Designing a nanobody against thioredoxin

Target, thioredoxin: MGKYLNATDQNFKSEILDSDKVALVDFWAAWCGPCVMLGPTIEELAADYEGKAVIAKVNVDENPNTAAQYGIRSIPTMLIFKNGEVVDQMVGAMPKNMIAEKIDAQLA

Starting nanobody, numbered sequentially along its chain: QLQLVESGGGLVQAGGSMRLSCAASGTISNYLMGWHRQAPGKQRELVAKIAGSGTYYDDSVKGRFTISRDNTKNTVYLQMNSLKVEDTAVYYCAAAPGYALEYDYWGQGTQVTVSS

Backbone model:
Amino acid sequence: MGKYLNATDQNFKSEILDSDKVALVDFWAAWCGPCVMLGPTIEELAADYEGKAVIAKVNVDENPNTAAQYGIRSIPTMLIFKNGEVVDQMVGAMPKNMIAEKIDAQLA
Amino acid sequence: QLQLVESGGGLVQAGGSMRLSCAASGTISNYLMGWHRQAPGKQRELVAKIAGSGTYYDDSVKGRFTISRDNTKNTVYLQMNSLKVEDTAVYYCAAAPGYALEYDYWGQGTQVTVSS
Repeated sequence: MGKYLNATDQNFKSEILDSDKVALVDFWAAWCGPCVMLGPTIEELAADYEGKAVIAKVNVDENPNTAAQYGIRSIPTMLIFKNGEVVDQMVGAMPKNMIAEKIDAQLA
Repeated sequence: QLQLVESGGGLVQAGGSMRLSCAASGTISNYLMGWHRQAPGKQRELVAKIAGSGTYYDDSVKGRFTISRDNTKNTVYLQMNSLKVEDTAVYYCAAAPGYALEYDYWGQGTQVTVSS
């Protein structure tokens, strides 16, 4: 298992919204090829940001309420949360360095 | 506009098998295709999805149902084995473009009735 958090309908508030840390949340599904290919990048980010930011994944088939709450219309989609609010969005797969840049912008 | 027409439903005894078909009016190769069902008095629920070679099944049907597609015939199938009375429902075919999470197109449904 990677070091990323498995966020669910049950733990999303406590682990993401109530967190003191910036959080990156990757919305994915097993049938989504690009989502699966992004997985290693998310694992690398989880290692790089250990202690600095929360790196999480939400499986949209298993957690439909969270996906609906944030209006996720397509996958992969990544949201960045700060102080319980969405502060950035990335639709589609992206290179690690672009994702890291957006996380870093929120850590200042 | 993509049109979807389900067929293959009917009456079957518990323990039996049935195959549903969903014929599409156009190319489906770039679509997420799904089967949903609605039993009397219940909300519509996901049964299975297919996108490319990736699949997903609801826990209630895993190991019994298989979704497949034939892109040359623009047709999606649901093979249903070991049928239970609880599988009785109207089965709907649905389609969404790409990796979208909302279905744009729905069929009219086909009734599956499983008798004990």

All structures and binding outcomes here are computed predictions, not measurements.

1. What do S53->I and T55->S do in the nanobody's CDR2 loop? Prediction: They strengthen binding. S53 has no stable contact with the target, whereas isoleucine lies against target W31, C32, G33 and V36. Position 55 gives up a faint touch on target W31. The added nonpolar contact is a plausible cause, though neither mutation is tested alone. This variant becomes the parent sequence, on which the next trial builds.

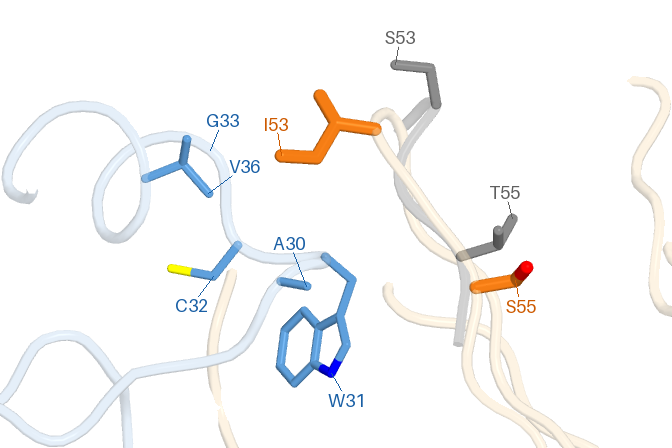
S53->I and T55->S near target A30, W31, C32, G33 and V36, with old side chains gray, new ones orange and target residues blue. The close-ups each come from a single predicted structure, whose polar contacts are dashed; the description keeps to bonds found in a majority of the models.

2. How does the nanobody respond to Y56->K and E102->D? Prediction: Predicted affinity decreases sharply. In the parent, Y56 rests against target D61 and E102 grazes target R73, but the variant cannot be placed reliably on the target. Lysine might be expected to pair with an aspartate, yet any such benefit is apparently outweighed by removing the aromatic ring, shortening the acid, or both. The parent sequence stays.

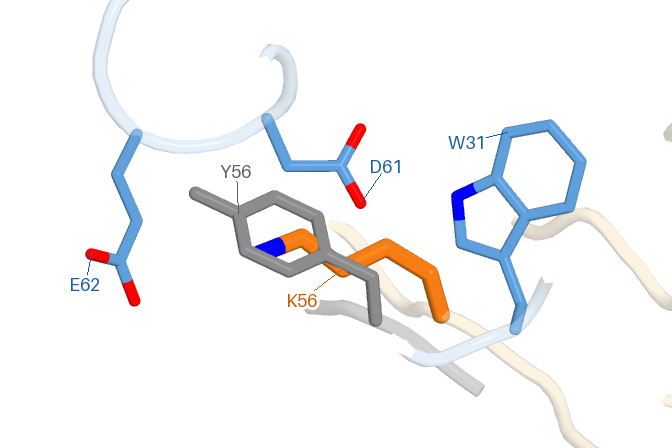
Y56->K beside target W31, D61 and E62.

3. What follows from G98->E in CDR3? Prediction: The nanobody is predicted to bind more tightly. Neither glycine nor glutamate holds a steady contact with the target here, and neighboring binder residue Y99 stops packing against target W31. These contacts do not explain the gain. E98 joins the parent sequence.

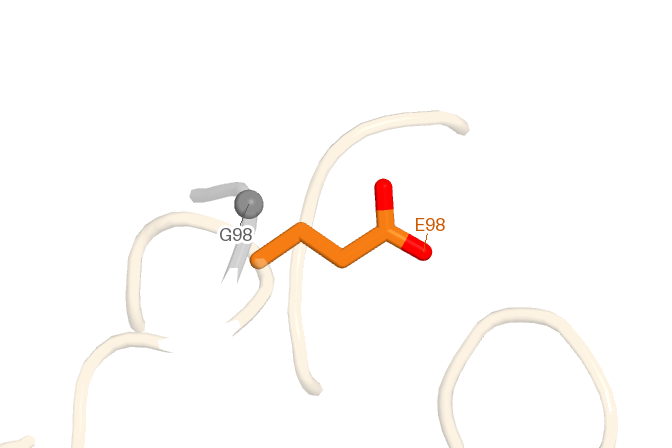
G98->E, with no target residue near enough to be drawn.

4. What happens when L32->F, A51->I, S55->A and Y56->L are combined? Prediction: Predicted binding is much weaker. The parent's L32 and A51 sit against target W31, S55 brushes it, and Y56 meets target D61. The variant has no dependable bound structure. Larger side chains at 32 and 51 may crowd the tryptophan, but the four effects cannot be separated. None of the mutations is kept.

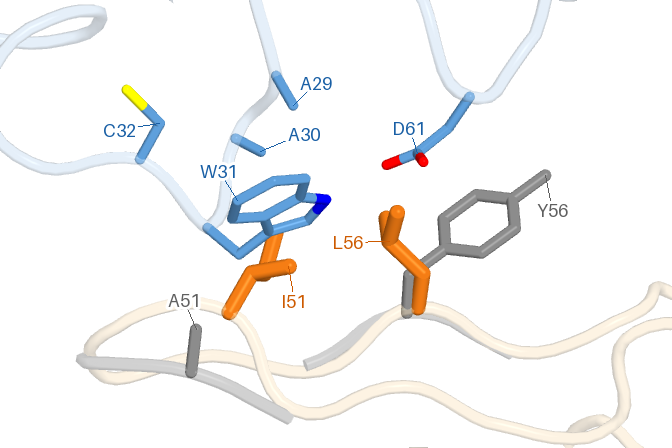
Y56->L and A51->I, overlaid on the parent's pose, with target A29, A30, W31, C32 and D61.

5. Does I53->L make a difference? Prediction: It is predicted to weaken binding. Leucine meets target W31, G33 and V36 just as isoleucine does, and binder E102 even gains packing against target R73. The two isomers branch at different carbons and may fit differently, but the contacts give no clear reason for the decline. The parent sequence retains I53.

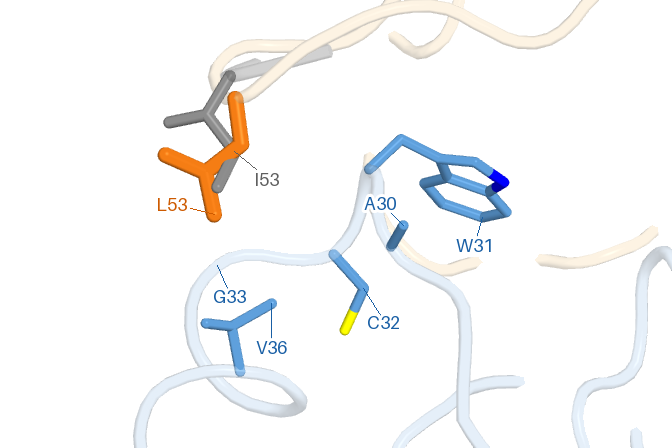
I53->L next to target A30, W31, C32, G33 and V36.

6. What is the effect of L32->M, K49->E, G54->P and E102->F? Prediction: Predicted binding is greatly reduced. In the parent, K49 forms a salt bridge with target D61 and E102 with target R73, while L32, K49 and, lightly, G54 touch target W31. No trustworthy pose emerges for the variant. Placing an acid opposite D61 and removing the charge opposite R73 are likely costs, and proline may distort CDR2. The set is discarded.

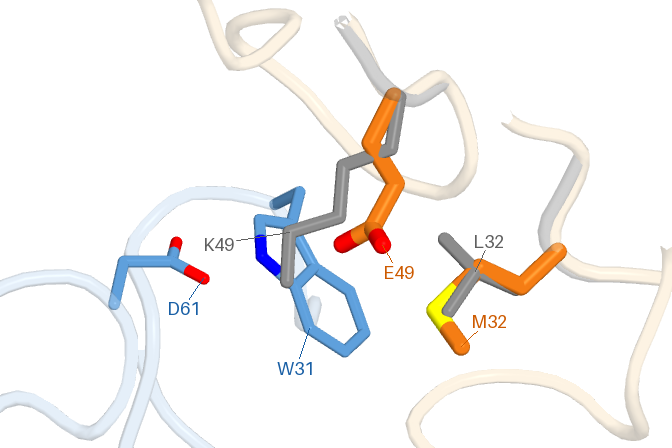
K49->E and L32->M, overlaid on the parent's pose, with target W31 and D61.

7. How do I53->S, A100->P, L101->F and Y103->M fare together? Prediction: This variant is predicted to bind far more weakly. The parent's L101 nestles among target W31, V60, I72, R73 and I75, and its backbone hydrogen-bonds to that of R73. Binder I53 also packs against the target, A100 only skims it, and Y103 has no lasting contact. With the new pose uncertain, a poor fit of phenylalanine in leucine's place is one possibility among several. The parent sequence is unchanged.

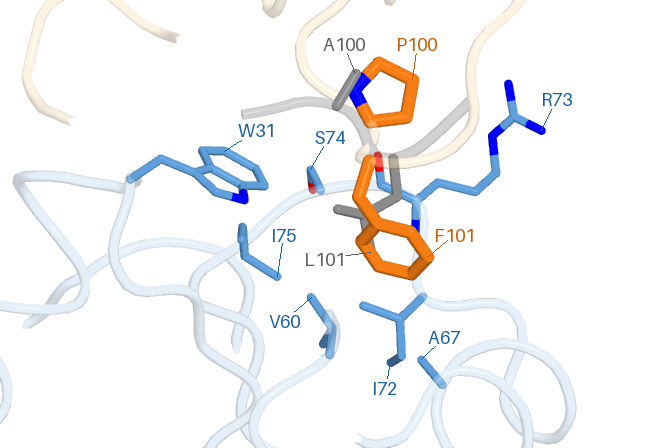
L101->F and A100->P among target W31, V60, A67, I72, R73, S74 and I75.

8. What comes of shrinking two side chains with I53->A and Y99->G? Prediction: Predicted affinity increases. A53 no longer reaches target G33 or V36, but still lies against target W31 and gains a backbone-to-backbone hydrogen bond with it. G99 loses the tyrosine's packing against target C32, P34 and I75 while keeping the backbone bond to I75. Binder E98 now hydrogen-bonds to the backbone of target G33. Smaller residues may let the loops settle closer to the target's main chain. Both mutations enter the parent sequence.

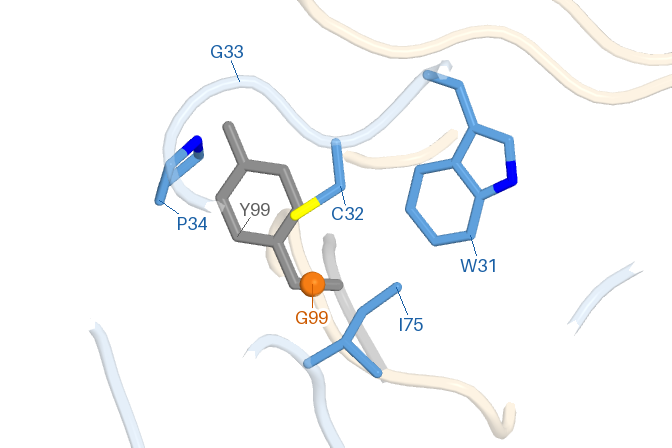
Y99->G with target W31, C32, G33, P34 and I75.

9. Where do G54->F, S55->T, G99->V and E102->G lead? Prediction: They are predicted to weaken binding substantially. The parent's G54 and S55 lie at the edge of target W31, G99 bonds to the backbone of target I75, and E102 pairs with target R73. The variant's placement is unresolved. Glycine at 102 cannot form that salt bridge, and bulkier residues at 54 and 99 could restrict the loops. Nothing is carried forward.

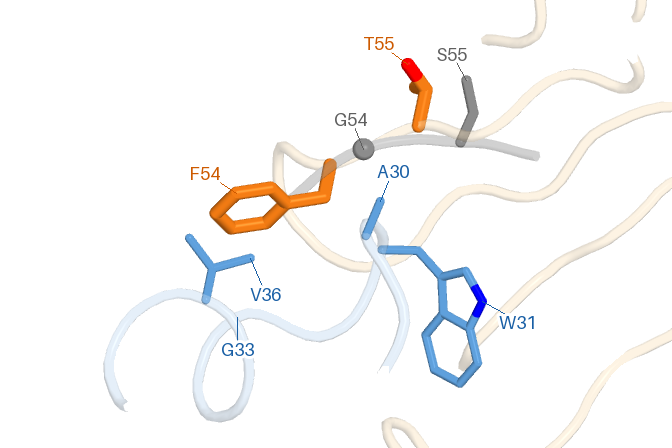
G54->F and S55->T near target A30, W31, G33 and V36.

10. What about G54->S with A100->M? Prediction: There is a large decrease in predicted affinity. Both original residues make only glancing contact, G54 with target A30 and W31, and A100 with target W31, R73 and S74. Such light contacts do not account for the loss, and the variant offers no reliable complex to inspect. The parent sequence stands.

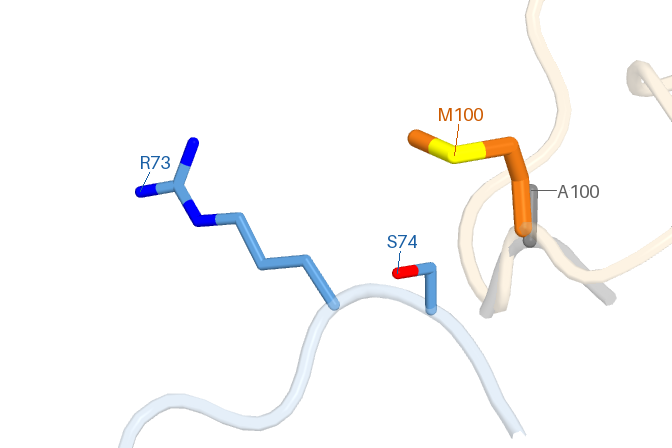
A100->M beside target R73 and S74.

11. Do the isomer swaps L32->I and L101->I change anything? Prediction: Predicted binding becomes far weaker. Both leucines press against target W31, and L101 also meets target I72, R73 and I75. No convincing pose is found after the swaps. Isoleucine is similarly hydrophobic but branches nearer the backbone, which suggests that shape matters at one or both positions. The leucines remain.

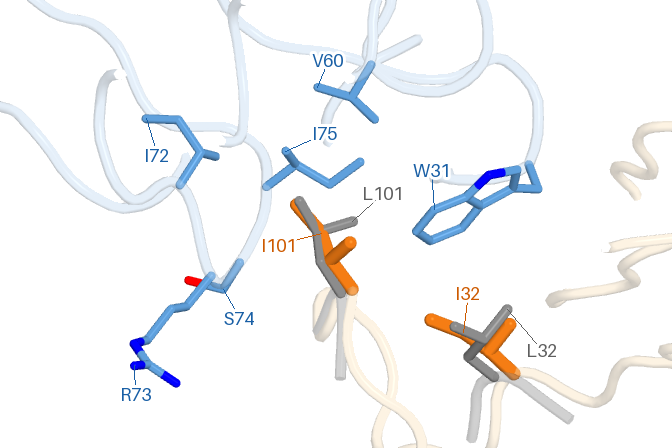
L101->I and L32->I with target W31, V60, I72, R73, S74 and I75.

12. What results from G52->A, A53->F, S55->M and L101->Y? Prediction: Predicted binding is sharply reduced. The parent's A53 and L101 combine packing with backbone hydrogen bonds, to target W31 and R73 respectively, while G52 and S55 just reach W31. Every mutation adds bulk, which could hold the backbones apart, although the variant's pose is too uncertain to confirm this. All four are dropped.

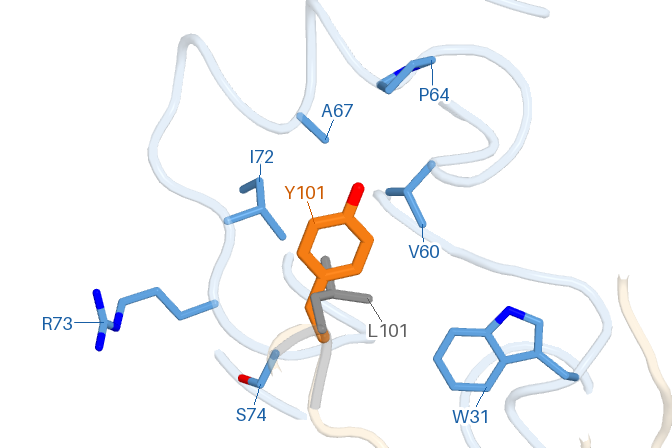
L101->Y among target W31, V60, P64, A67, I72, R73 and S74.

13. What does G54->S do by itself? Prediction: The nanobody is predicted to bind much more weakly. G54 only grazes target A30 and W31, yet with serine no clear binding mode is found. This mutation could therefore be enough to explain trial 10. Perhaps the loop, with its present neighboring residues, cannot accommodate a side chain here. The parent sequence keeps G54.

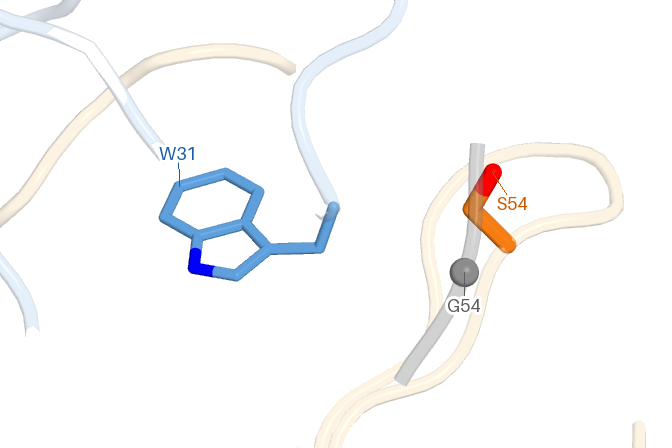
G54->S beside target W31.

14. How does the pair A53->Q and E98->L perform? Prediction: Predicted affinity decreases steeply. In the parent, A53 hydrogen-bonds to the backbone of target W31 and E98 to that of target G33. The variant lacks a credible pose. A leucine side chain cannot form hydrogen bonds, and glutamine may be too long for the close approach that alanine allows, so either could contribute. Neither is adopted.

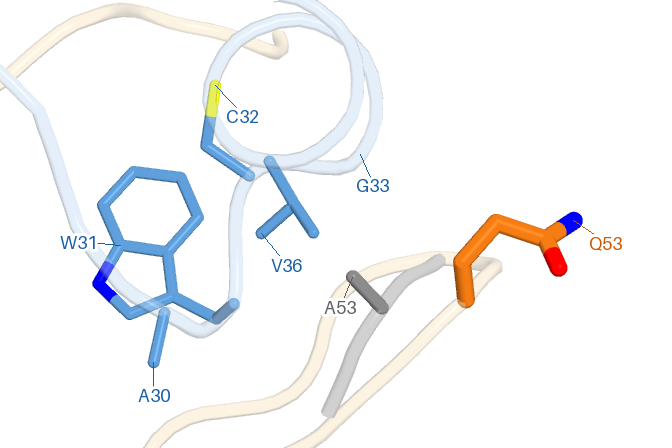
A53->Q near target A30, W31, C32, G33 and V36.

15. What if A53->E and G99->E introduce two acids? Prediction: They are predicted to weaken binding greatly. The parent's small residues bond backbone to backbone with target W31 and I75, and the variant cannot be positioned with confidence. Glutamate would bring bulk and charge to a largely nonpolar surface, where shedding its water is probably costly. A53 and G99 stay.

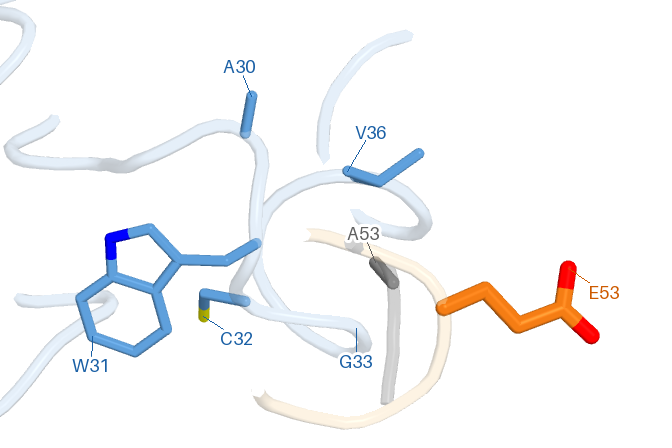
A53->E, overlaid on the parent's pose, with target A30, W31, C32, G33 and V36.

16. How do the aromatic mutations L32->F and L101->Y affect the design? Prediction: Much weaker binding is predicted. The original leucines both contact target W31, with L101 also lying against target I72, R73 and I75. Rings can pack well against tryptophan, but this variant has no well-defined pose, and one or both may be too large or rigid. The parent sequence is retained.

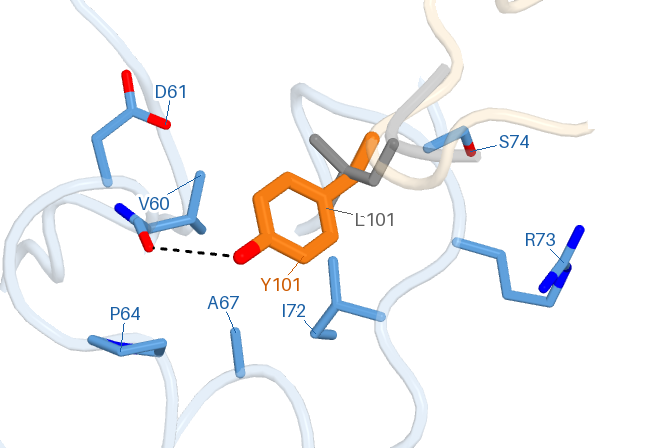
L101->Y with target V60, D61, P64, A67, I72, R73 and S74.

17. What does A53->S, a return to the starting residue, bring? Prediction: Predicted binding is reduced by a wide margin. Serine still sits against target W31, but alanine's backbone hydrogen bond to that residue is gone. The added hydroxyl may shift the loop or be poorly suited to its nonpolar surroundings. Alanine stays in the parent sequence.

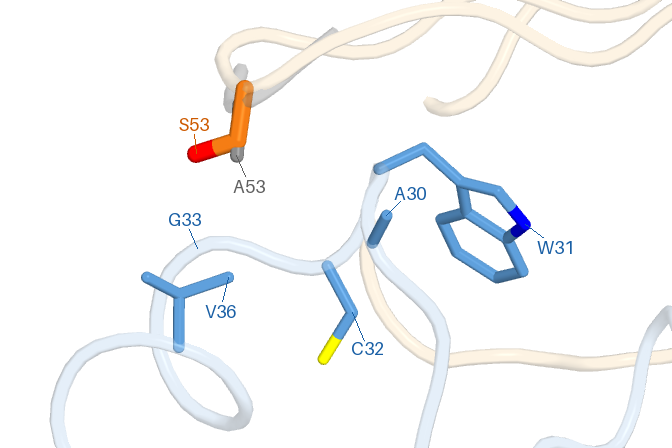
A53->S next to target A30, W31, C32, G33 and V36.

18. What happens with A51->G, G52->S, G54->S and Y103->F? Prediction: Predicted binding is improved. Position 51 eases from packing against target W31 to a light touch, while the formerly marginal positions 52 and 54 gain hydrogen bonds. S52 bonds to the backbone of target W31 and G33, and S54 to that of target A30 and W31. Position 103 has no steady contact before or after. Since G54->S alone is unfavorable, its effect appears to depend on the accompanying mutations, perhaps because glycine at 51 frees the loop to rearrange. All four are kept.

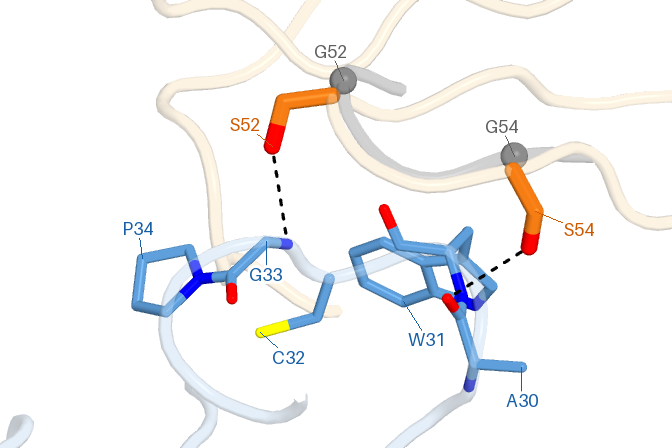
G52->S and G54->S with target A30, W31, C32, G33 and P34.

Trial 18 gives the best design overall, with a confidently modelled interface and much stronger predicted binding than the start. Its net mutations are A51->G, G52->S, S53->A, G54->S, T55->S, G98->E, Y99->G and Y103->F.

Final nanobody: QLQLVESGGGLVQAGGSMRLSCAASGTISNYLMGWHRQAPGKQRELVAKIGSASSYYDDSVKGRFTISRDNTKNTVYLQMNSLKVEDTAVYYCAAAPEGALEFDYWGQGTQVTVSS

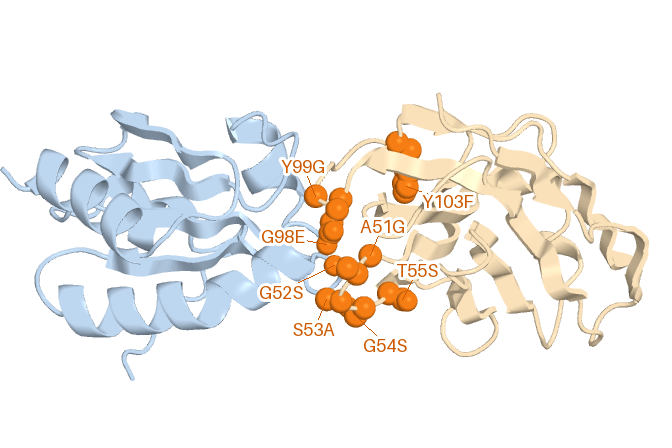
The final complex, with thioredoxin pale blue, the nanobody pale orange and side chains that differ from the start as orange spheres.

What does thioredoxin want from a binder? The predictions favor surrounding target W31 with binder L32, K49, A53 and L101, with L101 also reaching target V60, I72, R73 and I75. Leucine is the best-supported choice at 32 and 101, although its replacements all come with other mutations. With the same caveat, the predictions favor keeping the positive K49 and aromatic Y56 against target D61, and glutamate at 102 near target R73.

They also favor hydrogen bonds to the target's backbone, largely from small residues. Binder S52, A53 and S54 together engage target A30, W31 and G33, while binder E98 engages target G33, G99 target I75, and L101 target R73. Isoleucine is workable at 53, but the higher-ranked designs pair alanine there with glycine at 99.

The changes to avoid, on these predictions, are bulky or charged replacements for the small residues at 51 to 54 and 99, serine in place of A53, an acid facing target D61, and aromatic or beta-branched substitutes for the two leucines. Serine at 54 is favored only in the variant that also changes 51, 52 and 103, so this stretch of CDR2 is best designed as a unit.